The target was the flagellar assembly factor FliW from Bacillota: MPEEQNIITFREGLPGLPELRKFTLVALQDSFLFYFLQSVEDDNTCFILINPFDLFPEYEFDLPEAEIKKVDGLSPEDLAFFCIVNASEGFKNATVNLLAPVIVNTVNKLARQVVLNDSRYSVRHPLPQIKERGEG

The starting antibody Fv, numbered sequentially along each chain, was: VH: QVHLQQSGAELMKPGASVKISCKATGYSFDESTFEWVKQRPGHGLEWLGEIILLVYFVHYNEKFKGKATFTTDTSSNTAYMQLSSLTSEDSAVYYCSRKHTGSPPDYWGQGTSVTVSS VL: DIVMTQATPSIPVTPGESVSISCRSNKSLLNLLGDTFLYWFLQRPGQSPRLLIFRVSNRASGVPDRFSGSGSGTAFTLRISRVEAADVGIYFCLQRISLPPTFGAGTKLELK

This is the structural model for those sequences.
């Protein structure tokens, strides 16, 4: 099953969570935009990821070859790219970390979070908000 | 059993705004994603955007940004689309469709015809 | 925007025939995790669209097994075996790999 084949391994963990290395990746509601990255090792740890290129058309960066090699990659064409959504203050105030994308080698499912050296991007870029009737 | 009931046909003057409703019955509204699709004769189907209630996210097709606005009313299980500054280009049938967690867009409303007169 | 092309606007059929409807994209619909985001819809006369096939080859609930989808990358086919009168309508392909999702112009299936 594709879902059982979507175990993603962070060889060095995520920043601040070095002990959590294995995650499953599941698309939200057959959406191309949102994914859940669920820790296999801690049921209480889940991240929301987005595909940044579909949501932010001008988002671009050069990925150093050293980062590609850290996921045993040969070229950027084998990589999938995601950004982590921060919803700690609720989804109405959600932001996305464009400065530190997650790269996934789609051949071997190794992943790492890469901090870009690029002043254009914020760790707290706003996401569009839903207007509920009470906000009108 | 899921059903999407859209509001009735609208005859509108240029420059006005119209609000189309899409009432969902048969399940949890706040786990749904609603999409809006425009159909004109000779132009096929165009995706206007989506509202993803589970994560409070809205996304518009750039072509319709500023034209369409999506809102919801969870107490009545209703999704809305407002079209502003109407022109003859907005004369079309508008559909809402619904996606549920882990499923493709599998339910469609009956459509709402909007006609913008001169 | 990804362009979805259905080169044949109309296909006349006799009930009982098998027919194939083609759809092509100008970019690959395969994501890097192995899923292909190609969908088929049927709009019968006077009705709203109905999902037939999702992710290339998966039949939606209630869709008969005489409908099948195939293809990869940029070229896709919907096959209908033993066409029935109820199969008349316009068939649309849709991509959902990138924003905005885009539809093909449609292929009308007509009884002849």
């Amino acid at each position: 099953m594709p879902e059982e084949q979507n175990i993603i391994t962070f060889r060095e963990g995520l920043p601040g969570l070095p002990e959590l290395r294995k995650f499953t990746l599941v698309a939200l509601q057959d959406s191309f935009l949102f994914y859940f990255l669920q820790s296999v090792e801690d049921d209480n740890t889940c991240f929301i990821l987005i595909n940044p290129f579909d949501l932010f058309p001008e988002y671009e960066f050069d990925l150093p070859e050293a980062e590609i090699k850290k996921v045993d990659g040969l070229s950027p064409e084998d990589l999938a790219f995601f950004c982590i959504v921060n919803a700690s203050e609720g989804f109405k105030n959600a932001t996305v970390n464009l400065l530190a994308p997650v790269i996934v080698n789609t051949v071997n499912k190794l992943a790492r979070q890469v901090v870009l050296n690029d002043s254009r991007y914020s760790v707290r870029h706003p996401l569009p908000q839903i207007k509920e009737r009470g906000e009108g | 059993q899921v059903h999407l009931q859209q509001s009735g046909a609208e005859l509108m003057k240029p420059g006005a705004s119209v609000k189309i409703s899409c009432k969902a019955t048969g399940y949890s509204f706040d786990e749904s994603t609603f999409e809006w699709v425009k159909q004109r004769p000779g132009h096929g189907l165009e995706w206007l955007g989506e509202i993803i209630l589970l994560v409070y996210f809205v996304h518009y097709n750039e072509k319709f940004k500023g034209k369409a606005t999506f809102t919801t009313d969870t107490s009545s299980n209703t999704a809305y689309m407002q079209l502003s500054s109407l022109t003859s280009e907005d004369s079309a049938v508008y559909y809402c469709s619904r996606k549920h967690t882990g499923s493709p867009p599998d339910y469609w409303g009956q459509g709402t015809s909007v006609t913008v007169s001169s | 925007d990804i362009v979805m092309t259905q080169a044949t606007p109309s296909i006349p059929v006799t009930p009982g025939e098998s027919v194939s409807i083609s759809c092509r994209s100008n970019k690959s619909l395969l994501n890097l995790l192995g899923d292909t985001f190609l969908y088929w819809f049927l709009q019968r006369p006077g009705q709203s669209p109905r999902l037939l096939i999702f992710r290339v080859s998966n039949r939606a609930s209630g869709v008969p097994d005489r409908f099948s989808g195939s293809g990869s990358g940029t070229a896709f086919t919907l096959r209908i075996s033993r066409v029935e009168a109820a199969d008349v309508g316009i068939y649309f392909c849709l991509q959902r790999i990138s924003l905005p999702p885009t539809f093909g112009a449609g292929t009308k299936l007509e009884l002849k």

All structures and binding changes described here came from computational predictions of each variant's interface, and none was measured.

The first trial combined heavy Glu31→Met, heavy Tyr56→Phe and light Tyr39→His, and predicted binding was weaker. In the starting design, the backbone of heavy Glu31 hydrogen-bonded to target Gln29, heavy Tyr56 lay against target Phe91, Lys92 and Ile130, and light Tyr39 hydrogen-bonded to target Asp30. The variant could not be placed reliably on the target, so its new contacts were unknown and no single mutation could be blamed. The starting design remained the running best.

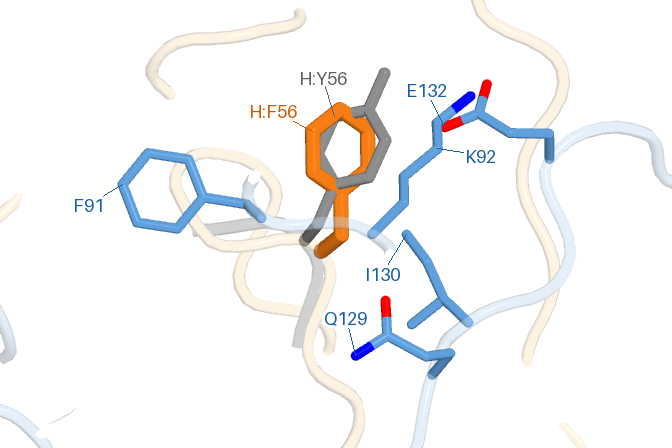
Heavy Tyr56→Phe is shown with the old side chain in gray, the new one in orange, and target Phe91, Lys92, Gln129, Ile130 and Glu132 in blue. Only one of the repeated predictions is pictured each time, with dashes for its possible hydrogen bonds; the description keeps to bonds found in a majority of the models.

Trial 2 paired heavy Thr33→Asn with heavy Tyr56→Phe, which reduced predicted binding. Heavy Thr33, in CDR-H1, had formed a hydrogen bond with target Gln29. Again the modelled complex was too uncertain to show what replaced the old contacts. Both variants so far lacked the hydroxyl of heavy Tyr56, which hinted that it mattered, but the accompanying mutations could equally have been responsible. Neither mutation was kept.

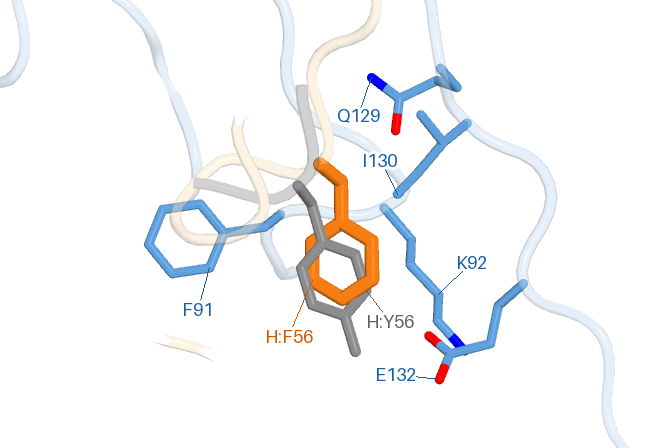
Heavy Tyr56→Phe appears beside target Phe91, Lys92 and Ile130.

With heavy Val55→Leu alone, trial 3 gave stronger predicted binding. Both the old and the new CDR-H2 residue sat against a hydrophobic patch formed by target Leu28, Phe34 and Phe91. Leucine reaches farther than valine and probably filled this patch more fully. Elsewhere, light Leu32 traded target Thr106 for Leu25, light Leu33 reached target Tyr35, and heavy Glu31 lost its backbone hydrogen bond. This variant became the running best.

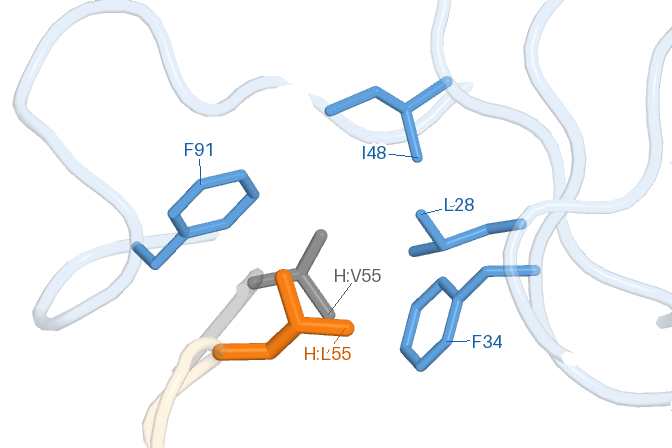
Heavy Val55→Leu is drawn among target Leu28, Phe34, Ile48 and Phe91.

Trial 4 introduced light Leu32→Ile and light Arg96→Tyr. Predicted binding improved, and both mutations were carried forward. In CDR-L1, light Leu32 had touched target Leu25, Phe82 and Lys109, whereas isoleucine touched Leu25, Phe82 and Val104, a more uniformly hydrophobic set. In CDR-L3, tyrosine rested on target Phe32 as arginine had, offering an aromatic partner in place of a charged one. Light Leu33 also picked up target Ala27, while light Pro101 moved off target Phe32. Either mutation might have improved the nonpolar fit, and the trial did not separate them.

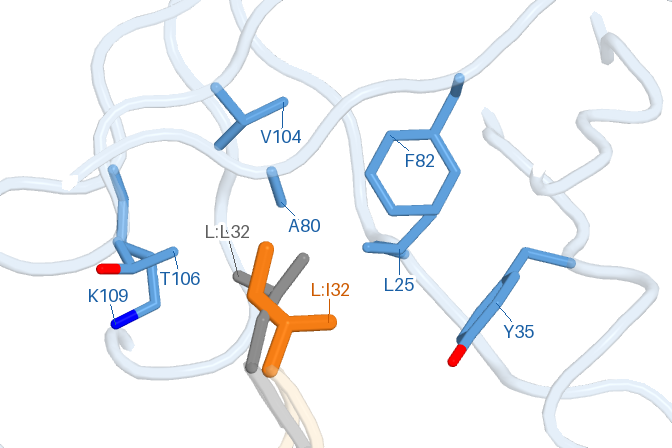
Light Leu32→Ile is shown near target Leu25, Phe82, Val104 and Lys109.

Heavy Lys99→Gln, light Leu33→Phe and light Ile97→Val came together in trial 5, and predicted binding was reduced. Light Leu33 had nestled against target Leu25, Val26, Ala27 and Tyr35. Phenylalanine kept Leu25 but otherwise turned toward target Asn6, Ile8 and Lys109, suggesting that the ring did not fit where leucine had. Heavy Gln99 and light Val97 made closer contact than their predecessors, with target Gln29 and Phe32 respectively, but light Tyr96 and Leu99 both lost their hold on target Phe32. The new contacts apparently did not repay those displaced, and the running best stood.

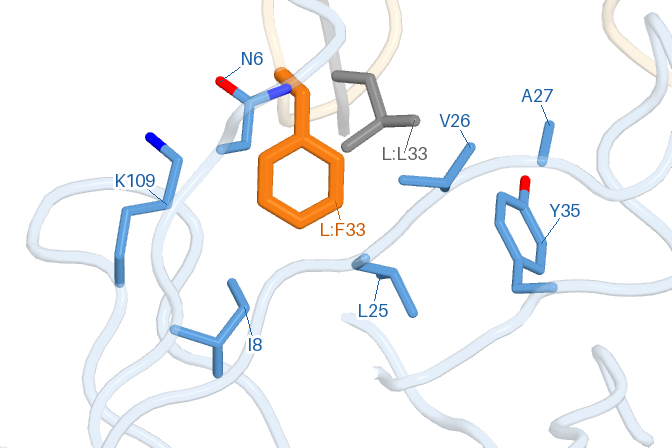
Light Leu33→Phe is drawn with target Asn6, Ile8, Leu25, Val26, Ala27, Tyr35 and Lys109.

Trial 6 tested heavy Phe57→Val with light Tyr39→His. Predicted binding was weaker, so both were dropped. The ring of heavy Phe57, in CDR-H2, had spanned target Leu33, Phe34, Leu55 and Pro128, while the much smaller valine reached only Phe34. Light Tyr39 merely grazed target Asp30 in the running best, and histidine made no lasting contact. Lost hydrophobic coverage at heavy position 57 was the likelier cause, although it was not tested alone.

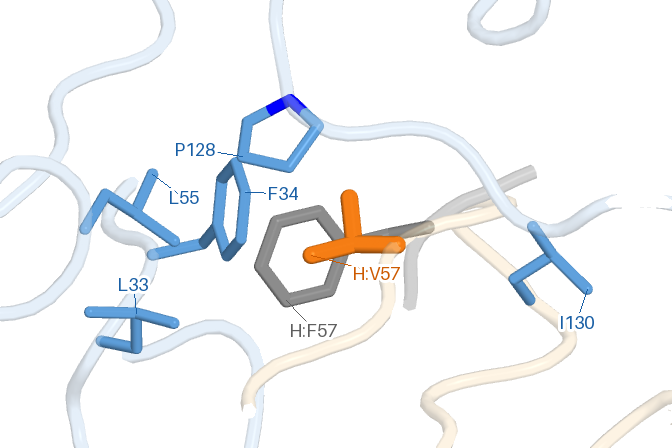
Heavy Phe57→Val appears with target Leu33, Phe34, Leu55, Pro128 and Ile130.

In trial 7, light Leu33→Asn and light Phe37→Asn, both in CDR-L1, reduced predicted binding. Light Asn33 formed hydrogen bonds to the backbone of target Leu25 and Ala27, but gave up leucine's nonpolar contact with that stretch and with target Tyr35. Light position 37 only brushed target Asp30 and Ser31, before and after. An amide must shed water to form an interface hydrogen bond, so such bonds may have been a poor exchange for a well-fitted leucine. The running best did not change.

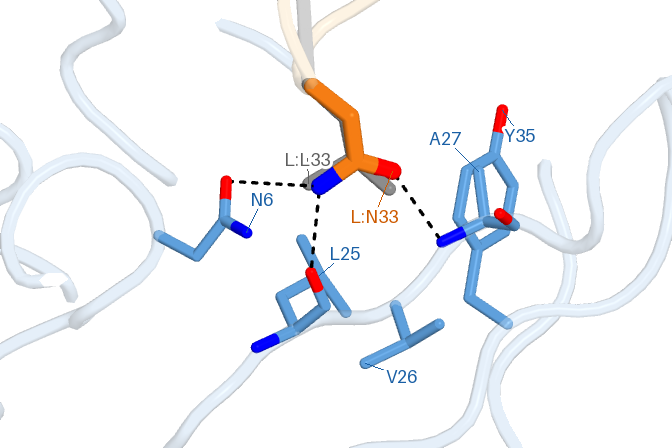
Light Leu33→Asn is shown alongside target Asn6, Leu25, Val26, Ala27 and Tyr35.

Trial 8 combined light Ile32→Phe with the reversion light Tyr96→Arg, leaving predicted binding essentially unchanged. The phenylalanine kept target Phe82 and Val104, lost Leu25, and added Ala80, Thr106 and Lys109. Its neighbor, light Leu33, slipped off target Val26 and Ala27, and a backbone hydrogen bond between heavy Thr72 and target Gly134 disappeared. Arginine, like tyrosine, lay on target Phe32. Light position 32 therefore seemed able to hold a larger hydrophobic group, with gains and losses perhaps cancelling. The running best kept light Ile32 and Tyr96.

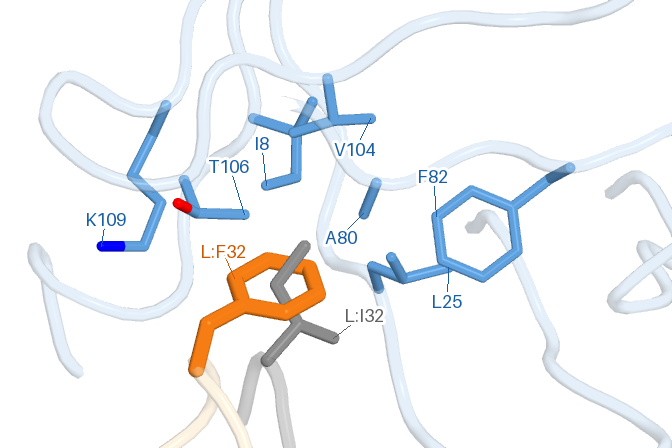
Light Ile32→Phe is drawn near target Leu25, Ala80, Phe82, Val104, Thr106 and Lys109.

Heavy Thr33→Ile and light Leu99→Gly made up trial 9, and predicted binding was stronger. Heavy position 33 stayed at the fringe of target Gln29 with either side chain. Light Leu99, in CDR-L3, had leaned on target Phe32 and Asp54, whereas glycine hydrogen-bonded to Asp54 through its backbone. Heavy Trp47, Glu50 and His59 now closed around target Phe32, although light Ser98 lost its hydrogen bond to target Asp54 and heavy Thr72 lost its bond to target Gly134. Removing the leucine may have let the target's ring settle deeper between the two chains, but a contribution from heavy Ile33 could not be excluded. Both mutations entered the running best.

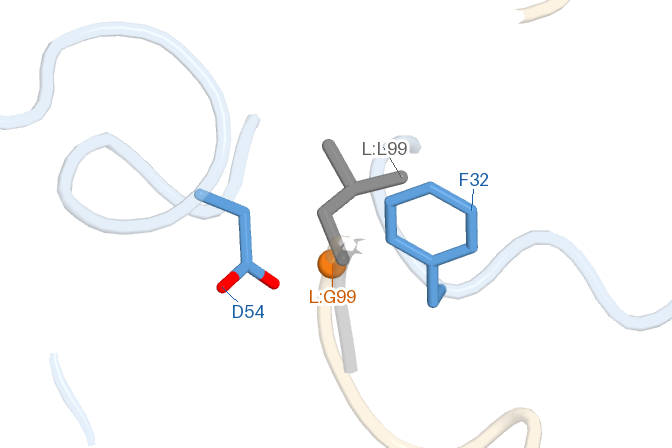
Light Leu99→Gly is shown beside target Phe32 and Asp54.

Trial 10 brought in heavy Ile51→Val, heavy Val58→Lys and light Pro101→Val, and the result was weaker predicted binding. Heavy Val58, in CDR-H2, had lain along target Pro128, Gln129 and Ile130, with a main-chain hydrogen bond to Pro128. Lysine lost both that bond and the packing against the proline. Heavy Val51 still touched target Ile130, and light Val101 still touched target Phe32. Framework residue heavy Thr72, however, let go of target Ile130 and Lys131. A looser grip on the target's C-terminal segment plausibly outweighed new contacts with target Asp54 and the easing of a repulsion between heavy Asp73 and target Glu132. All three mutations were discarded.

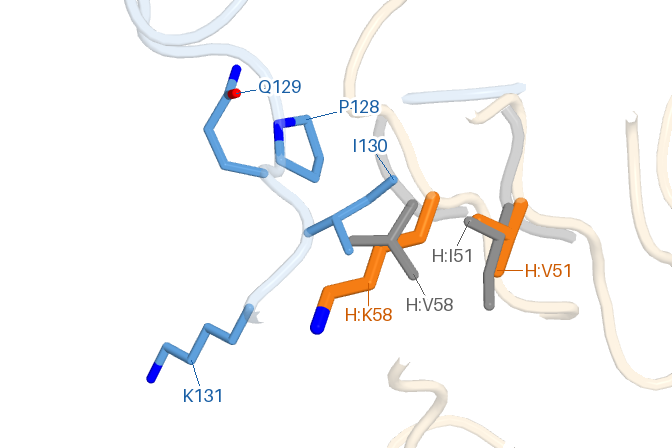
Heavy Val58→Lys and heavy Ile51→Val appear with target Pro128, Gln129, Ile130 and Lys131.

After heavy Leu55→Phe, heavy Phe57→Ile and heavy Lys99→Ile in trial 11, predicted binding was about the same. Heavy Phe55 retained leucine's contacts with target Phe34 and Phe91 and also reached Leu28. Heavy Ile57 kept target Phe34 but exchanged target Leu33 and Leu55 for Leu127 and Pro128. Heavy Ile99 lost lysine's faint contact with target Asp30 and Ser31, and some framework contacts with the C-terminal segment went too. Added bulk at one CDR-H2 position may have offset reduced bulk at the other. The running best was retained.

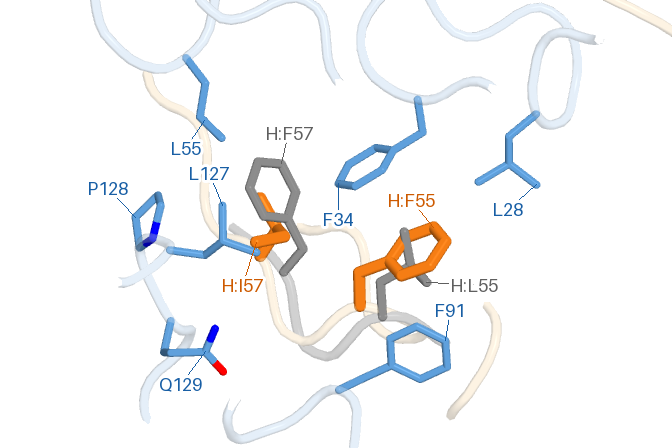
Heavy Phe57→Ile and heavy Leu55→Phe are drawn with target Leu28, Phe34, Leu55, Phe91, Leu127 and Pro128.

Trial 12 paired heavy Leu54→Tyr with heavy Lys99→Arg, and predicted binding was effectively unchanged. Heavy Leu54, in CDR-H2, had only skimmed target Phe91, while tyrosine lay against target Gln29 and hydrogen-bonded to it. In CDR-H3, arginine remained as peripheral as lysine, just reaching target Ser31. Meanwhile heavy Thr72 and Thr74 lost hydrogen bonds to target Lys131 and Glu132, and heavy Asp73 moved away from the like charge of Glu132. These effects may have balanced out, and the variant was not adopted.

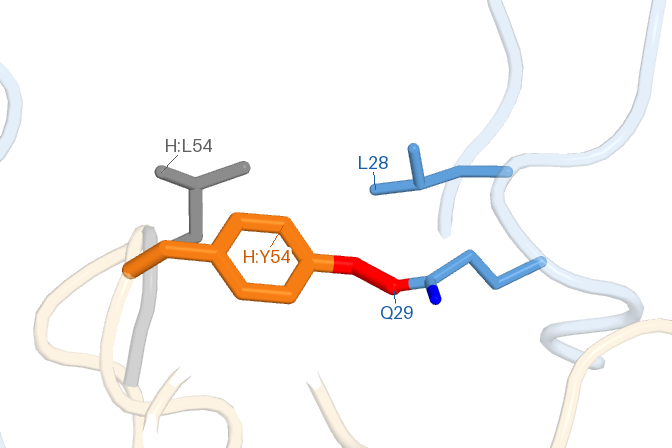
Heavy Leu54→Tyr is shown next to target Leu28 and Gln29.

For trial 13, the mutations were heavy Phe57→Thr, heavy Ser103→Leu and light Ile32→Pro. They reduced predicted binding and were set aside. Like valine earlier, heavy Thr57 held only target Phe34, giving up target Leu33 and Leu55. Light Pro32 touched target Ala80 and Thr106 and made a backbone hydrogen bond to Lys109, but abandoned Leu25, Phe82 and Val104. Heavy Ser103 had been at the edge of target Asp30, and leucine found no stable partner. Although heavy Leu55 gained target Ile48, thinner packing on two hydrophobic patches was a reasonable explanation.

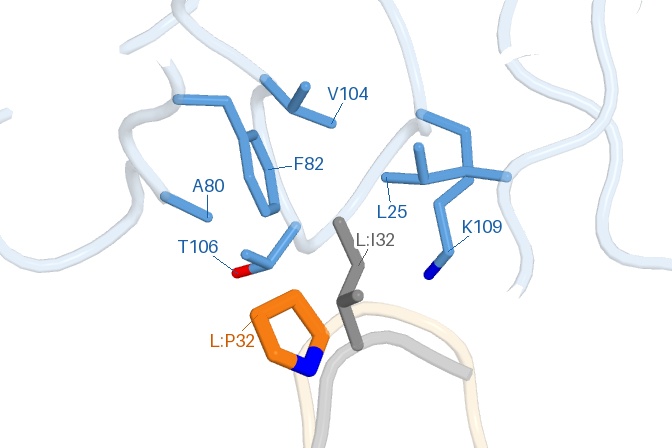
Light Ile32→Pro appears among target Leu25, Ala80, Phe82, Val104, Thr106 and Lys109.

Trial 14 combined heavy Leu54→Tyr, heavy Lys99→Arg and heavy Pro104→Asn. Predicted binding improved, and all three joined the running best. In place of leucine's glancing contact, heavy Tyr54 again hydrogen-bonded to target Gln29 and now covered Leu28 as well. Heavy Arg99 stayed marginal, and light Ser98 regained its hydrogen bond to target Asp54. Only heavy Pro104→Asn distinguished this variant from trial 12, so it made the difference in this background. Its own contacts did not explain why, since proline had scarcely met target Asp30 and asparagine had no persistent target partner. Releasing proline's backbone constraint may have let CDR-H3 and its neighbors settle differently.

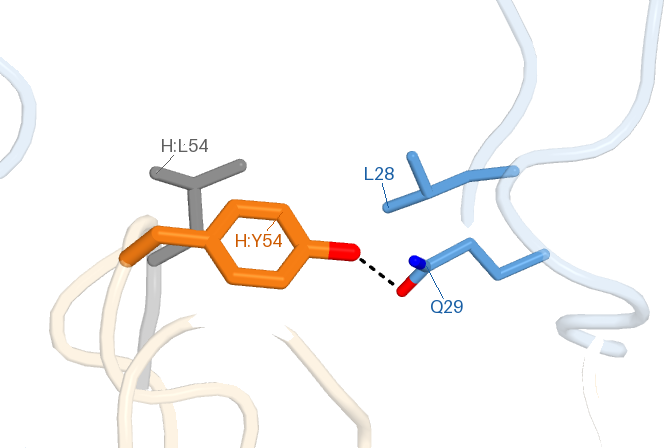
Heavy Leu54→Tyr is drawn with target Leu28 and Gln29.

Heavy Tyr56→Gly was the sole mutation in trial 15, and predicted binding was weaker. Glycine preserved the main-chain hydrogen bond to target Ile130 but had nothing to lay against target Phe91 and Lys92. The tyrosine side chain thus appeared to contribute beyond that bond, through its packing and perhaps by keeping CDR-H2 less flexible. The running best kept its tyrosine.

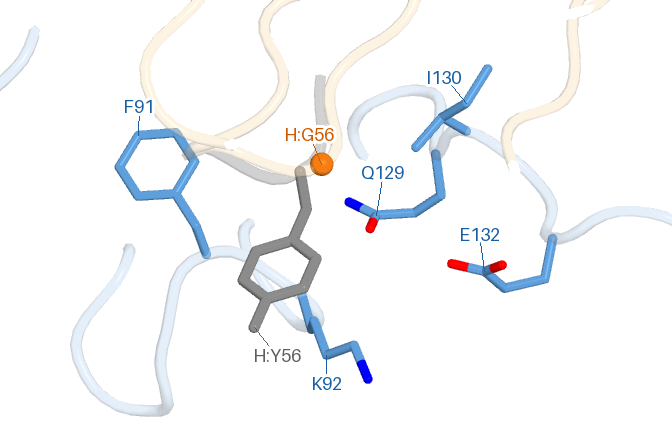
Heavy Tyr56→Gly is shown with target Phe91, Lys92, Gln129, Ile130 and Glu132.

The best design overall came from trial 14. It carried heavy Thr33→Ile, Leu54→Tyr, Val55→Leu, Lys99→Arg and Pro104→Asn, together with light Leu32→Ile, Arg96→Tyr and Leu99→Gly. Its predicted binding was far stronger than that of the starting design, and its interface was modelled with moderate confidence.

Its sequence was: VH: QVHLQQSGAELMKPGASVKISCKATGYSFDESIFEWVKQRPGHGLEWLGEIILYLYFVHYNEKFKGKATFTTDTSSNTAYMQLSSLTSEDSAVYYCSRRHTGSNPDYWGQGTSVTVSS VL: DIVMTQATPSIPVTPGESVSISCRSNKSLLNILGDTFLYWFLQRPGQSPRLLIFRVSNRASGVPDRFSGSGSGTAFTLRISRVEAADVGIYFCLQYISGPPTFGAGTKLELK

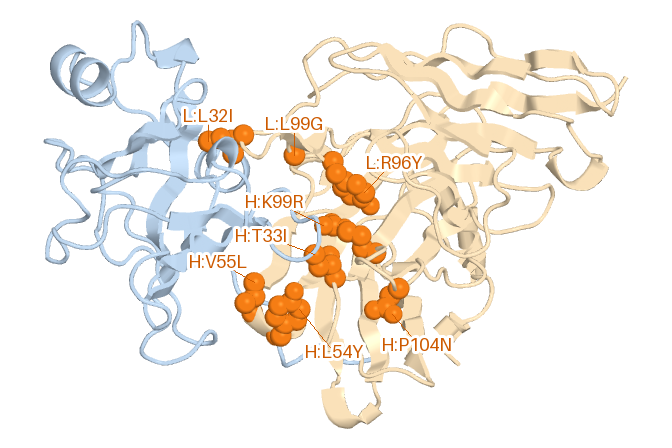
The whole final complex is shown with the target in pale blue, the binder in pale orange, and side chains that differ from the start as orange spheres.

Against FliW, the predictions favored a largely hydrophobic CDR-H2. Leucine outdid valine at heavy position 55, facing target Phe34 and Phe91, and tyrosine was preferred at heavy 56, against target Phe91 and Lys92. Heavy 57 suited a large nonpolar side chain over target Leu33, Phe34 and Leu55, with phenylalanine retained and isoleucine tolerated alongside heavy Phe55. Heavy Ile51 and Val58 held the target's C-terminal segment. Heavy Tyr54, reaching target Leu28 and Gln29, was part of a gain only when heavy Arg99 and Asn104 both accompanied it.

On the light chain, the predictions favored isoleucine or a similarly hydrophobic residue at position 32, against target Phe82 and Val104, and leucine at 33, along target Leu25 to Ala27. They also favored glycine at light 99, tested together with heavy Ile33, which seemed to leave room for target Phe32 between the chains. A salt bridge from light Arg55 to target Asp30 was present in both the starting and final designs, though never tested. The changes to avoid, mostly judged from combined mutations, were small side chains at heavy 56 or 57, phenylalanine at heavy 56, lysine at heavy 58, proline at light 32, and asparagine or phenylalanine at light 33.